# Shaping a minibinder for a Mor transcription activator domain

A phenylalanine in a loop of the target offers a binder a flat aromatic surface, beside helices that mix hydrophobic and charged side chains. The target is a bacterial Mor transcription activator domain-containing protein, or possibly one domain of it.

Target sequence: MKYINAKDILPNALVKELQNYIQGGYIYVPTNQLHQKRWGEISGYRQELQQRNQQIIEEFQKGSSVEKLSEKYFLSVYAIRKIIYKK

Starting design, a helical minibinder of 92 residues: SLSPDDLEVIFEVIEEFFDNENVSEEIRREFERGRRSGSEVFNQYALIIFLLHARMRREIARAGSRAEQRRIVARFAPIILELILEAIRAAQ

This is the structural model for those sequences.
Amino acid sequence: MKYINAKDILPNALVKELQNYIQGGYIYVPTNQLHQKRWGEISGYRQELQQRNQQIIEEFQKGSSVEKLSEKYFLSVYAIRKIIYKK
Amino acid sequence: SLSPDDLEVIFEVIEEFFDNENVSEEIRREFERGRRSGSEVFNQYALIIFLLHARMRREIARAGSRAEQRRIVARFAPIILELILEAIRAAQ
């Protein structure tokens, strides 16, 4: 099997993240038959976002403040306002 | 390659990161310029940024304390920002 140094093919930020898990070792990266799983990850996360945002809107309508929602969901006040008042 | 619908989700998520981390207007403008370029290399960076951000948010959701949530952000946010800057440079 061919060995490729991660720093030769990956952005530096990803190399630094990999180094949190393995240093000076070898790792097998499977062929990209996970390409469809990446796209499934996108649509799955869209659903998670929609559910989260609906909860935020409902809690706001029930009287929760933007500041309380910001703390609860660990999002900035600006991000919370965009979710509540989007369109 | 990524569909327009997938790219919309990806960029919506990246915009949320900008909002949460108070990313400068200059970086936002440069990123938007890259988005509008239609660069395939830029879009590949955007996908990587999206995946890391989604992983960060899932870890935050599982965290048992605000201190743990802050440690998760401290670990992920610099990496995500560096990738954003690399994406901007790659689009030029």

Each round makes a mutation in the binder and compares the result with the best design so far. Structures and effects on binding alike are computed, so treat them as plausible guesses, not measurements.

## Round 1: p.Tyr45Phe

Binder Tyr45, in helix 3, rests against target Pro11. What happens without its hydroxyl?

Prediction: The ranking hardly moves, and tyrosine stays. Phenylalanine also meets Pro11, so the ring probably suffices for this contact.

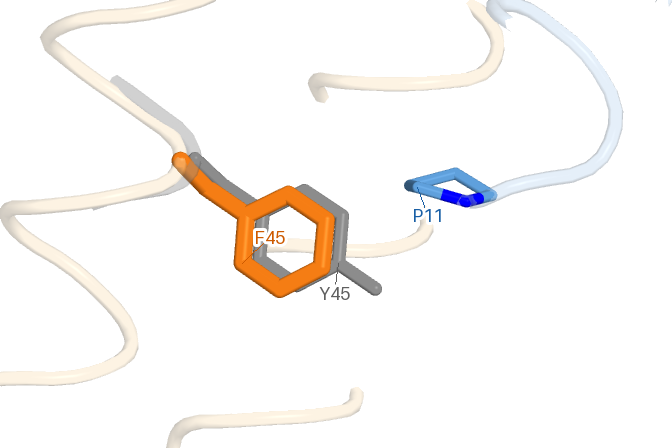
Binder p.Tyr45Phe, with the old side chain in gray, the new one in orange and target Pro11 in blue. Only one of the repeated predictions is pictured each time, with dashes for its possible hydrogen bonds; the discussion ignores those that don't recur across predictions.

## Round 2: p.Ile60Tyr

Binder Ile60, in helix 3, lies against Phe74, the target's loop phenylalanine. How does an aromatic replacement fare?

Prediction: It ranks lower and is dropped. The tyrosine cannot be placed reliably, so the cause is uncertain, though the ring may be too bulky here.

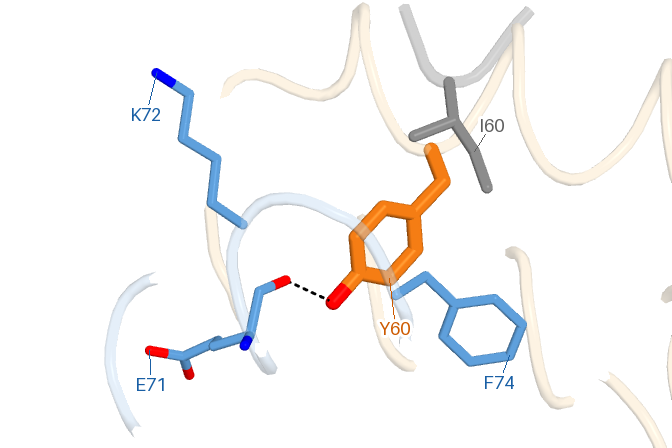
Binder p.Ile60Tyr with target Glu71, Lys72 and Phe74.

## Round 3: p.Asn20Leu

In helix 1, binder Asn20 touches target Leu75 and hydrogen-bonds to the backbone and side chain of target Ser76. What does a similarly sized nonpolar residue do?

Prediction: The modelled interface deteriorates, so asparagine remains. Leucine meets target Phe74 but cannot make those hydrogen bonds, a likely cause of the decline. Binder Glu16 and Arg57 also lose their packing against Leu75.

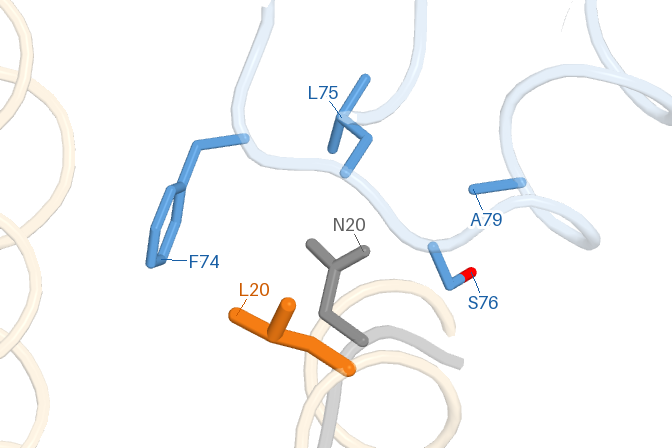
Binder p.Asn20Leu with target Phe74, Leu75 and Ser76.

## Round 4: p.Glu82Val

Binder Glu82, in helix 4, contacts target Ala13 and forms a salt bridge with target Lys16. How does a short, uncharged side chain compare?

Prediction: It comes out about level and is not kept. Valine touches target Pro11 instead. Binder Leu47, Ile79 and Leu83 lose some packing, while binder Asp19 gains packing against target Lys82. The salt bridge appears dispensable.

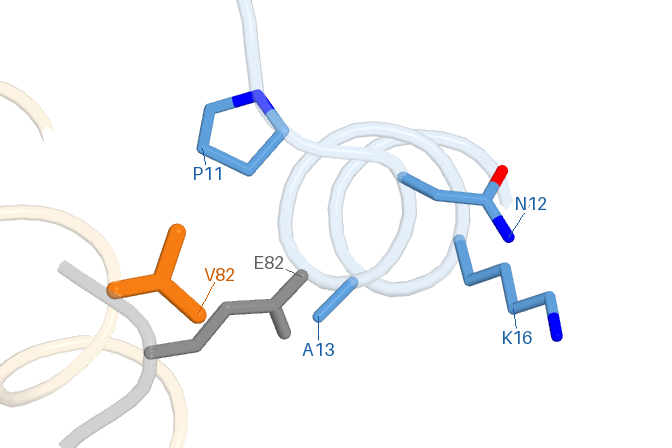
Binder p.Glu82Val with target Pro11, Ala13 and Lys16.

## Round 5: p.His53Tyr

Binder His53, in helix 3, only grazes target Tyr45. What follows from a larger ring?

Prediction: The variant comes out ahead in the prediction and becomes the best design so far. Tyrosine brushes both Tyr45 and Leu75 of the target. It may fill the space between them better, although such light contacts explain little.

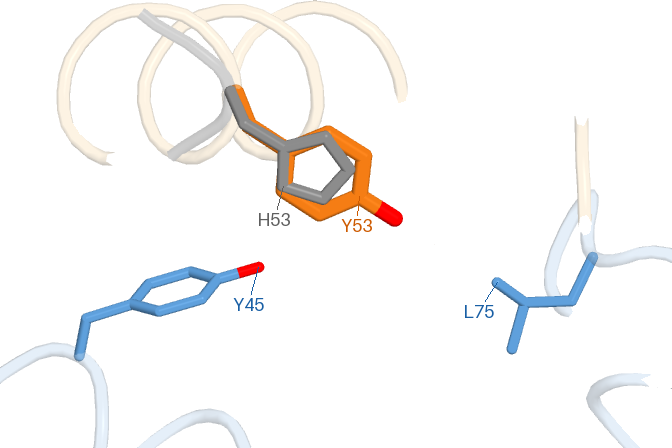
Binder p.His53Tyr with target Tyr45 and Leu75.

## Round 6: p.Arg57Trp

Binder Arg57, in helix 3, leans on target Tyr45 and Leu75 and hydrogen-bonds to the backbone of target Tyr73 and Phe74. It also sits near the positive charge of target Arg52. What does neutral tryptophan change?

Prediction: Predicted binding is weaker, and arginine stays. Tryptophan contacts Phe74 and Leu75, but the backbone hydrogen bonds disappear, as does the salt bridge from binder Arg58 to target Glu48. These losses probably outweigh any relief from repulsion.

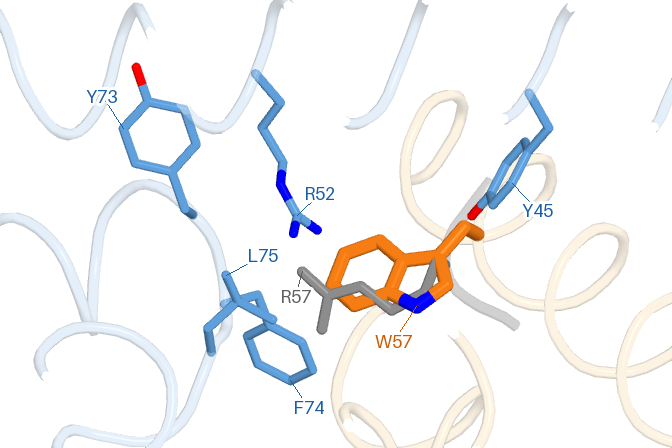
Binder p.Arg57Trp with target Tyr45, Arg52, Tyr73, Phe74 and Leu75.

## Round 7: p.Arg66Phe

In helix 4, binder Arg66 touches target Glu71 and Phe74 and hydrogen-bonds to the Glu71 backbone. How does phenylalanine do here?

Prediction: The designs rank about equally, so Arg66 remains. Only the Phe74 contact persists. Ring packing may offset the lost hydrogen bond, or that bond may matter little.

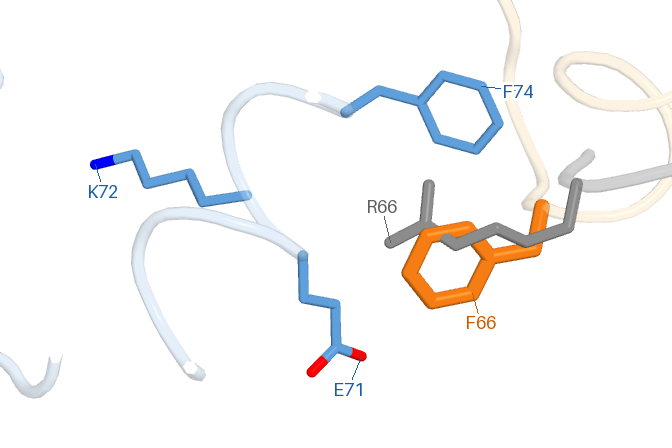
Binder p.Arg66Phe with target Glu71, Lys72 and Phe74.

## Round 8: p.Tyr45Phe

Binder Tyr45 still sits against target Pro11. What does removing its hydroxyl do now that the binder carries Tyr53?

Prediction: The modelled interface holds steady, and the mutation is set aside. The Pro11 contact survives, again suggesting that the hydroxyl adds little.

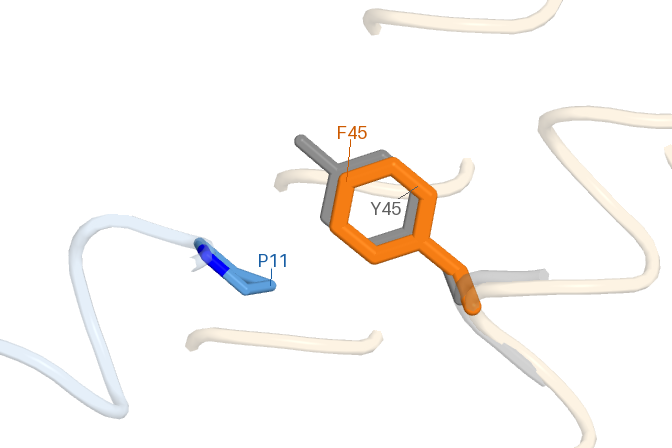
Binder p.Tyr45Phe with target Pro11.

## Round 9: p.Glu15Gln

Binder Glu15, in helix 1, makes a salt bridge with target Lys82. What if its acid becomes an amide?

Prediction: Computed binding is essentially unchanged, and glutamate stays. Glutamine only skims Lys82. The salt bridge seems to contribute little, perhaps because binder Asp19 also pairs with that lysine.

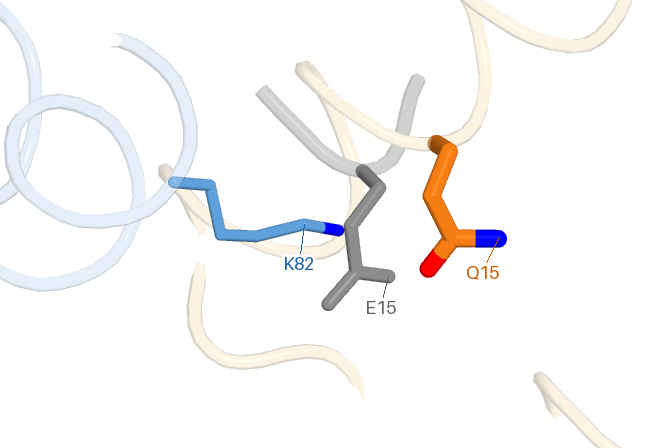
Binder p.Glu15Gln with target Lys82.

## Round 10: p.Val73Asn

Binder Val73, in helix 4, rests on target Phe74. How does a polar side chain fare beside this ring?

Prediction: It outperforms valine in silico, and Asn73 is carried forward with Tyr53. Asparagine meets the same ring and gains no hydrogen bond to the target, so the contacts do not explain the gain.

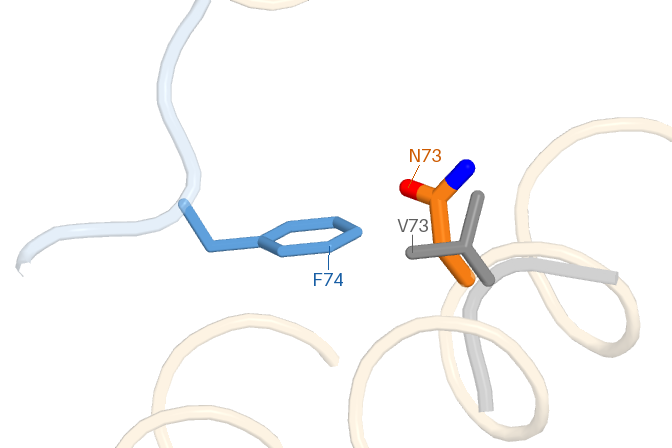
Binder p.Val73Asn with target Phe74.

## Round 11: p.Tyr53Leu

Binder Tyr53 lightly touches target Tyr45 and Leu75. What happens with a branched aliphatic side chain?

Prediction: The variant comes out behind in the prediction, so tyrosine is retained. Leucine has no lasting target contact, and binder Glu15 loses its salt bridge to target Lys82, though round 9 suggests that loss is minor. Tyrosine's longer reach may explain its advantage over both histidine and leucine.

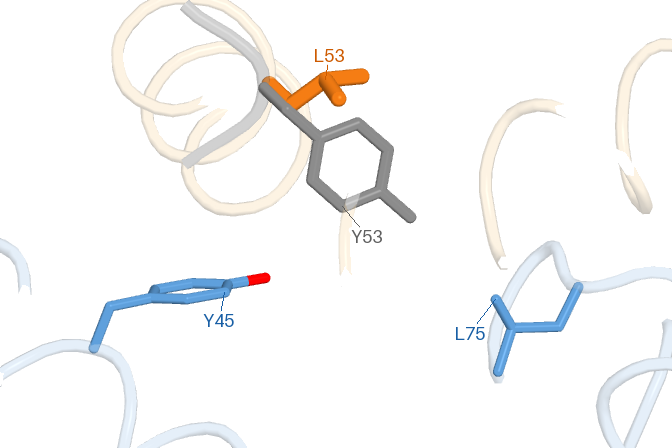
Binder p.Tyr53Leu with target Tyr45 and Leu75.

## Round 12: p.Phe76Leu

Binder Phe76, in helix 4, has no consistent contact with the target. What does a smaller hydrophobic residue do?

Prediction: It ranks much the same and is not adopted. Leucine just reaches target Glu17, probably too faintly to matter.

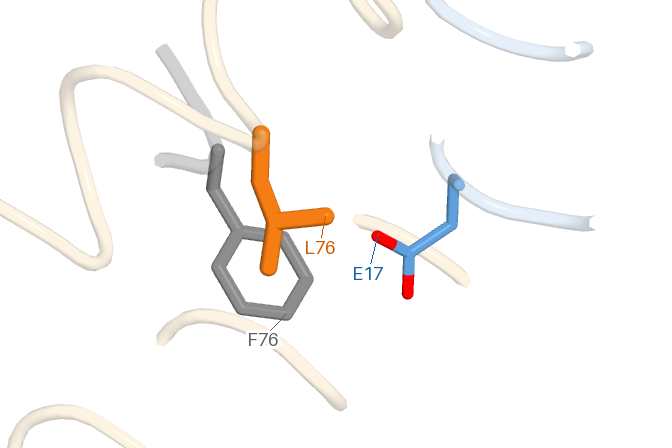
Binder p.Phe76Leu with target Glu17.

## Round 13: p.Gln69Arg

Binder Gln69, in helix 4, lies against target Phe74. What is the effect of a positive charge here?

Prediction: The result is roughly a tie, and glutamine stays. Arginine keeps the Phe74 contact. Cations can interact favorably with aromatic rings, but no net benefit appears here.

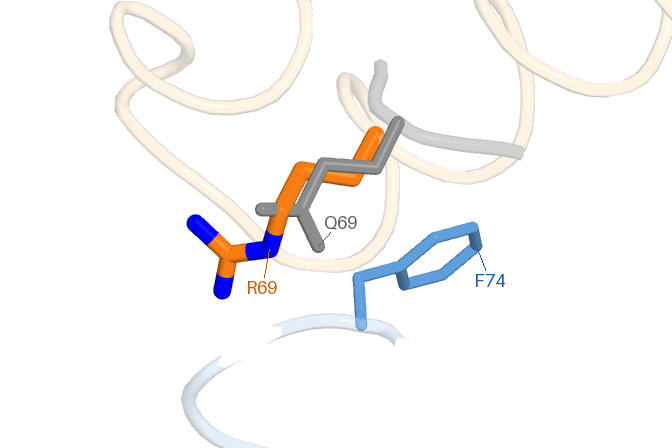
Binder p.Gln69Arg with target Phe74.

## Round 14: p.Val9Phe

In helix 1, binder Val9 contacts Ile42 and Arg46 on a target helix. How does a much larger side chain fare?

Prediction: The modelled interface improves, and Phe9 joins the best design so far. The ring lies against target Tyr45, Arg46 and Leu49. Arg46 gains a salt bridge with binder Asp6 and loses its hydrogen bond to the backbone of binder Asp5. Burying more nonpolar surface is a plausible reason for the gain.

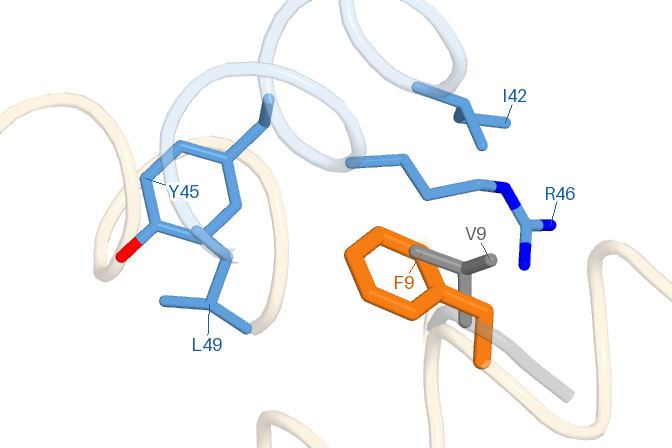
Binder p.Val9Phe with target Ile42, Tyr45, Arg46 and Leu49.

## Round 15: p.Phe50Gly

Binder Phe50, in helix 3, sits against target Ile42 and Tyr45. What follows from removing the side chain?

Prediction: Glycine underperforms in silico and is discarded. It makes no stable target contact. Target Ile42 gains binder Leu51 as a neighbor but loses binder Asp6, and the salt bridge from binder Arg58 to target Glu41 breaks. Lost hydrophobic packing is the likely cause, and glycine may also loosen the helix.

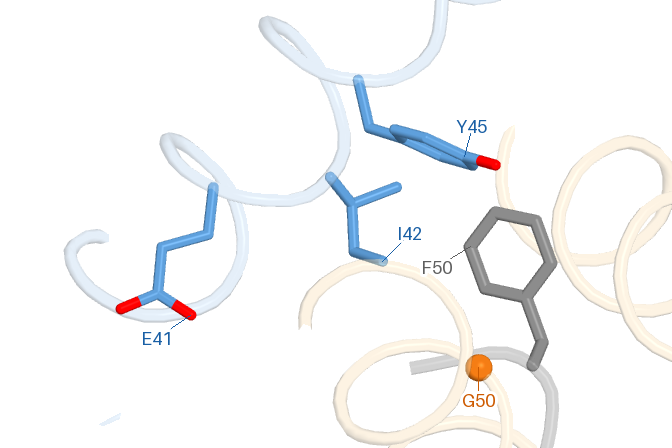
Binder p.Phe50Gly with target Glu41, Ile42 and Tyr45.

## Round 16: p.Ile48Met

Binder Ile48, in helix 3, now only grazes target Leu14. How does flexible methionine compare?

Prediction: Expected binding is about the same, so isoleucine remains. Methionine finds no regular partner on the target, suggesting that this position is peripheral.

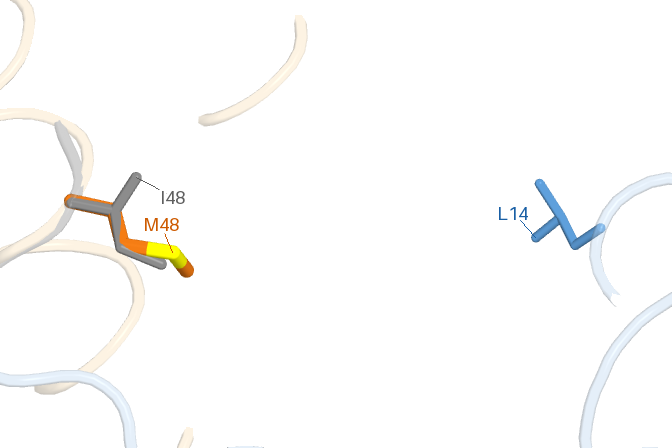
Binder p.Ile48Met with target Leu14.

## Round 17: p.Phe9Leu

Binder Phe9 contacts target Tyr45, Arg46 and Leu49. What happens when leucine replaces the ring?

Prediction: The two run about even, and phenylalanine stays. Leucine touches target Ile42 and Arg46, as valine does, and the backbone of binder Asp5 regains its hydrogen bond to Arg46. The gain in round 14 may therefore reflect hydrophobic bulk more than the ring's particular contacts.

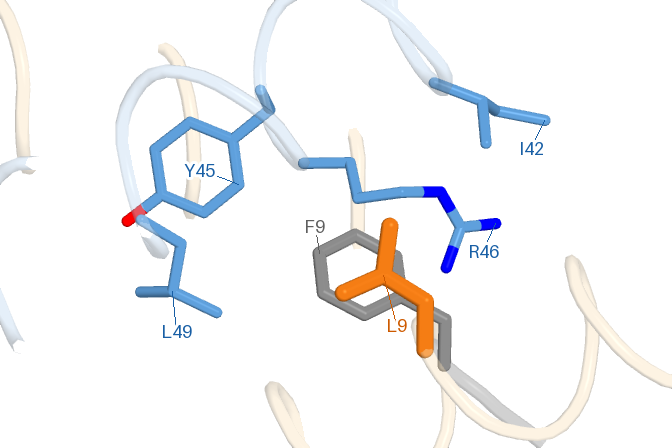
Binder p.Phe9Leu with target Ile42, Tyr45, Arg46 and Leu49.

## Round 18: p.Glu30Gln

Binder Glu30, in helix 2, has no persistent target contact. What does neutralizing it do?

Prediction: The ranking barely shifts, and glutamate is kept. Glutamine does not engage the target either, which probably explains the tie.

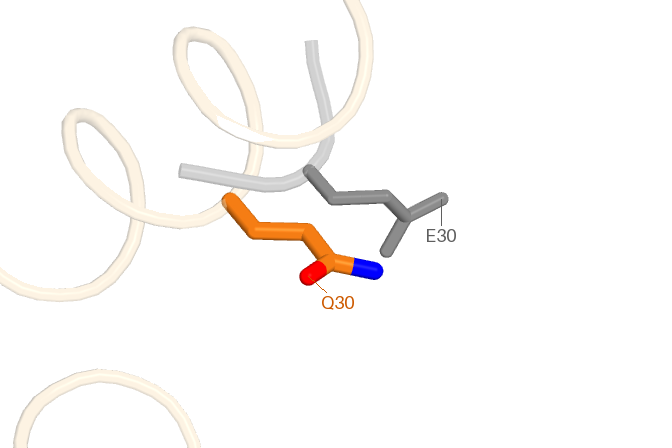
Binder p.Glu30Gln, with no target residue near enough to draw.

## Round 19: p.Glu16Ile

Binder Glu16, in helix 1, forms a salt bridge with target Arg52 and touches target Leu75. How does a branched hydrophobic residue do here?

Prediction: Predicted binding is far weaker, and glutamate stays. Isoleucine keeps the Leu75 contact, and its backbone hydrogen-bonds to that of target Ser76. However, the salt bridge is gone, and binder Asp19 and Asn20 both lose hydrogen bonding to Ser76. Glutamate probably helps position this end of the helix while balancing the charge of Arg52, which lies near binder Arg57.

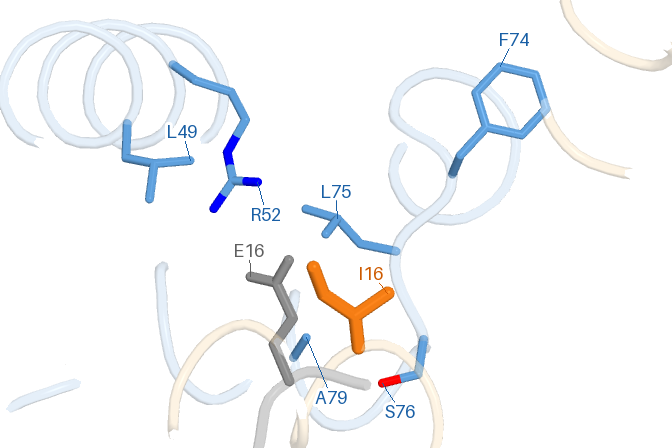
Binder p.Glu16Ile with target Arg52, Leu75 and Ser76.

## The best design overall

The best design carries p.Val9Phe/p.His53Tyr/p.Val73Asn and ranks far higher than the start. Its interface is predicted with confidence, although real binding is untested.

Final sequence: SLSPDDLEFIFEVIEEFFDNENVSEEIRREFERGRRSGSEVFNQYALIIFLLYARMRREIARAGSRAEQRRINARFAPIILELILEAIRAAQ

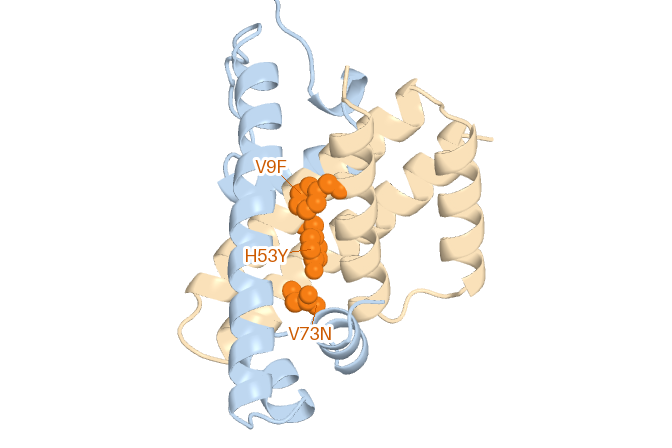
The final complex, with the target in pale blue, the binder in pale orange and side chains that differ from the start as orange spheres.

## What this target wants from a binder

Along the target helix bearing Ile42, Tyr45 and Leu49, the predictions favor substantial hydrophobic side chains: phenylalanine at binder position 50, and phenylalanine or leucine at 9. Tyrosine is preferred at binder position 53, within reach of target Tyr45 and Leu75.

Around target Arg52 and the loop from Phe74 to Ser76, they favor specific polar partners. Binder Glu16 supplies a negative charge for Arg52, while binder Asn20 and Arg57 hydrogen-bond to the loop. Beside target Phe74, moderately sized side chains do well: isoleucine at binder position 60 and, for unclear reasons, asparagine at 73.

The predictions argue against hydrophobic replacements for binder Asn20, Arg57 and especially Glu16. They also disfavor tyrosine at binder position 60, leucine at 53 and glycine at 50. Binder positions 15, 30, 45, 48, 66, 69, 76 and 82 tolerate the mutations tried, even where a salt bridge is lost, so a contact's presence alone says little about its value.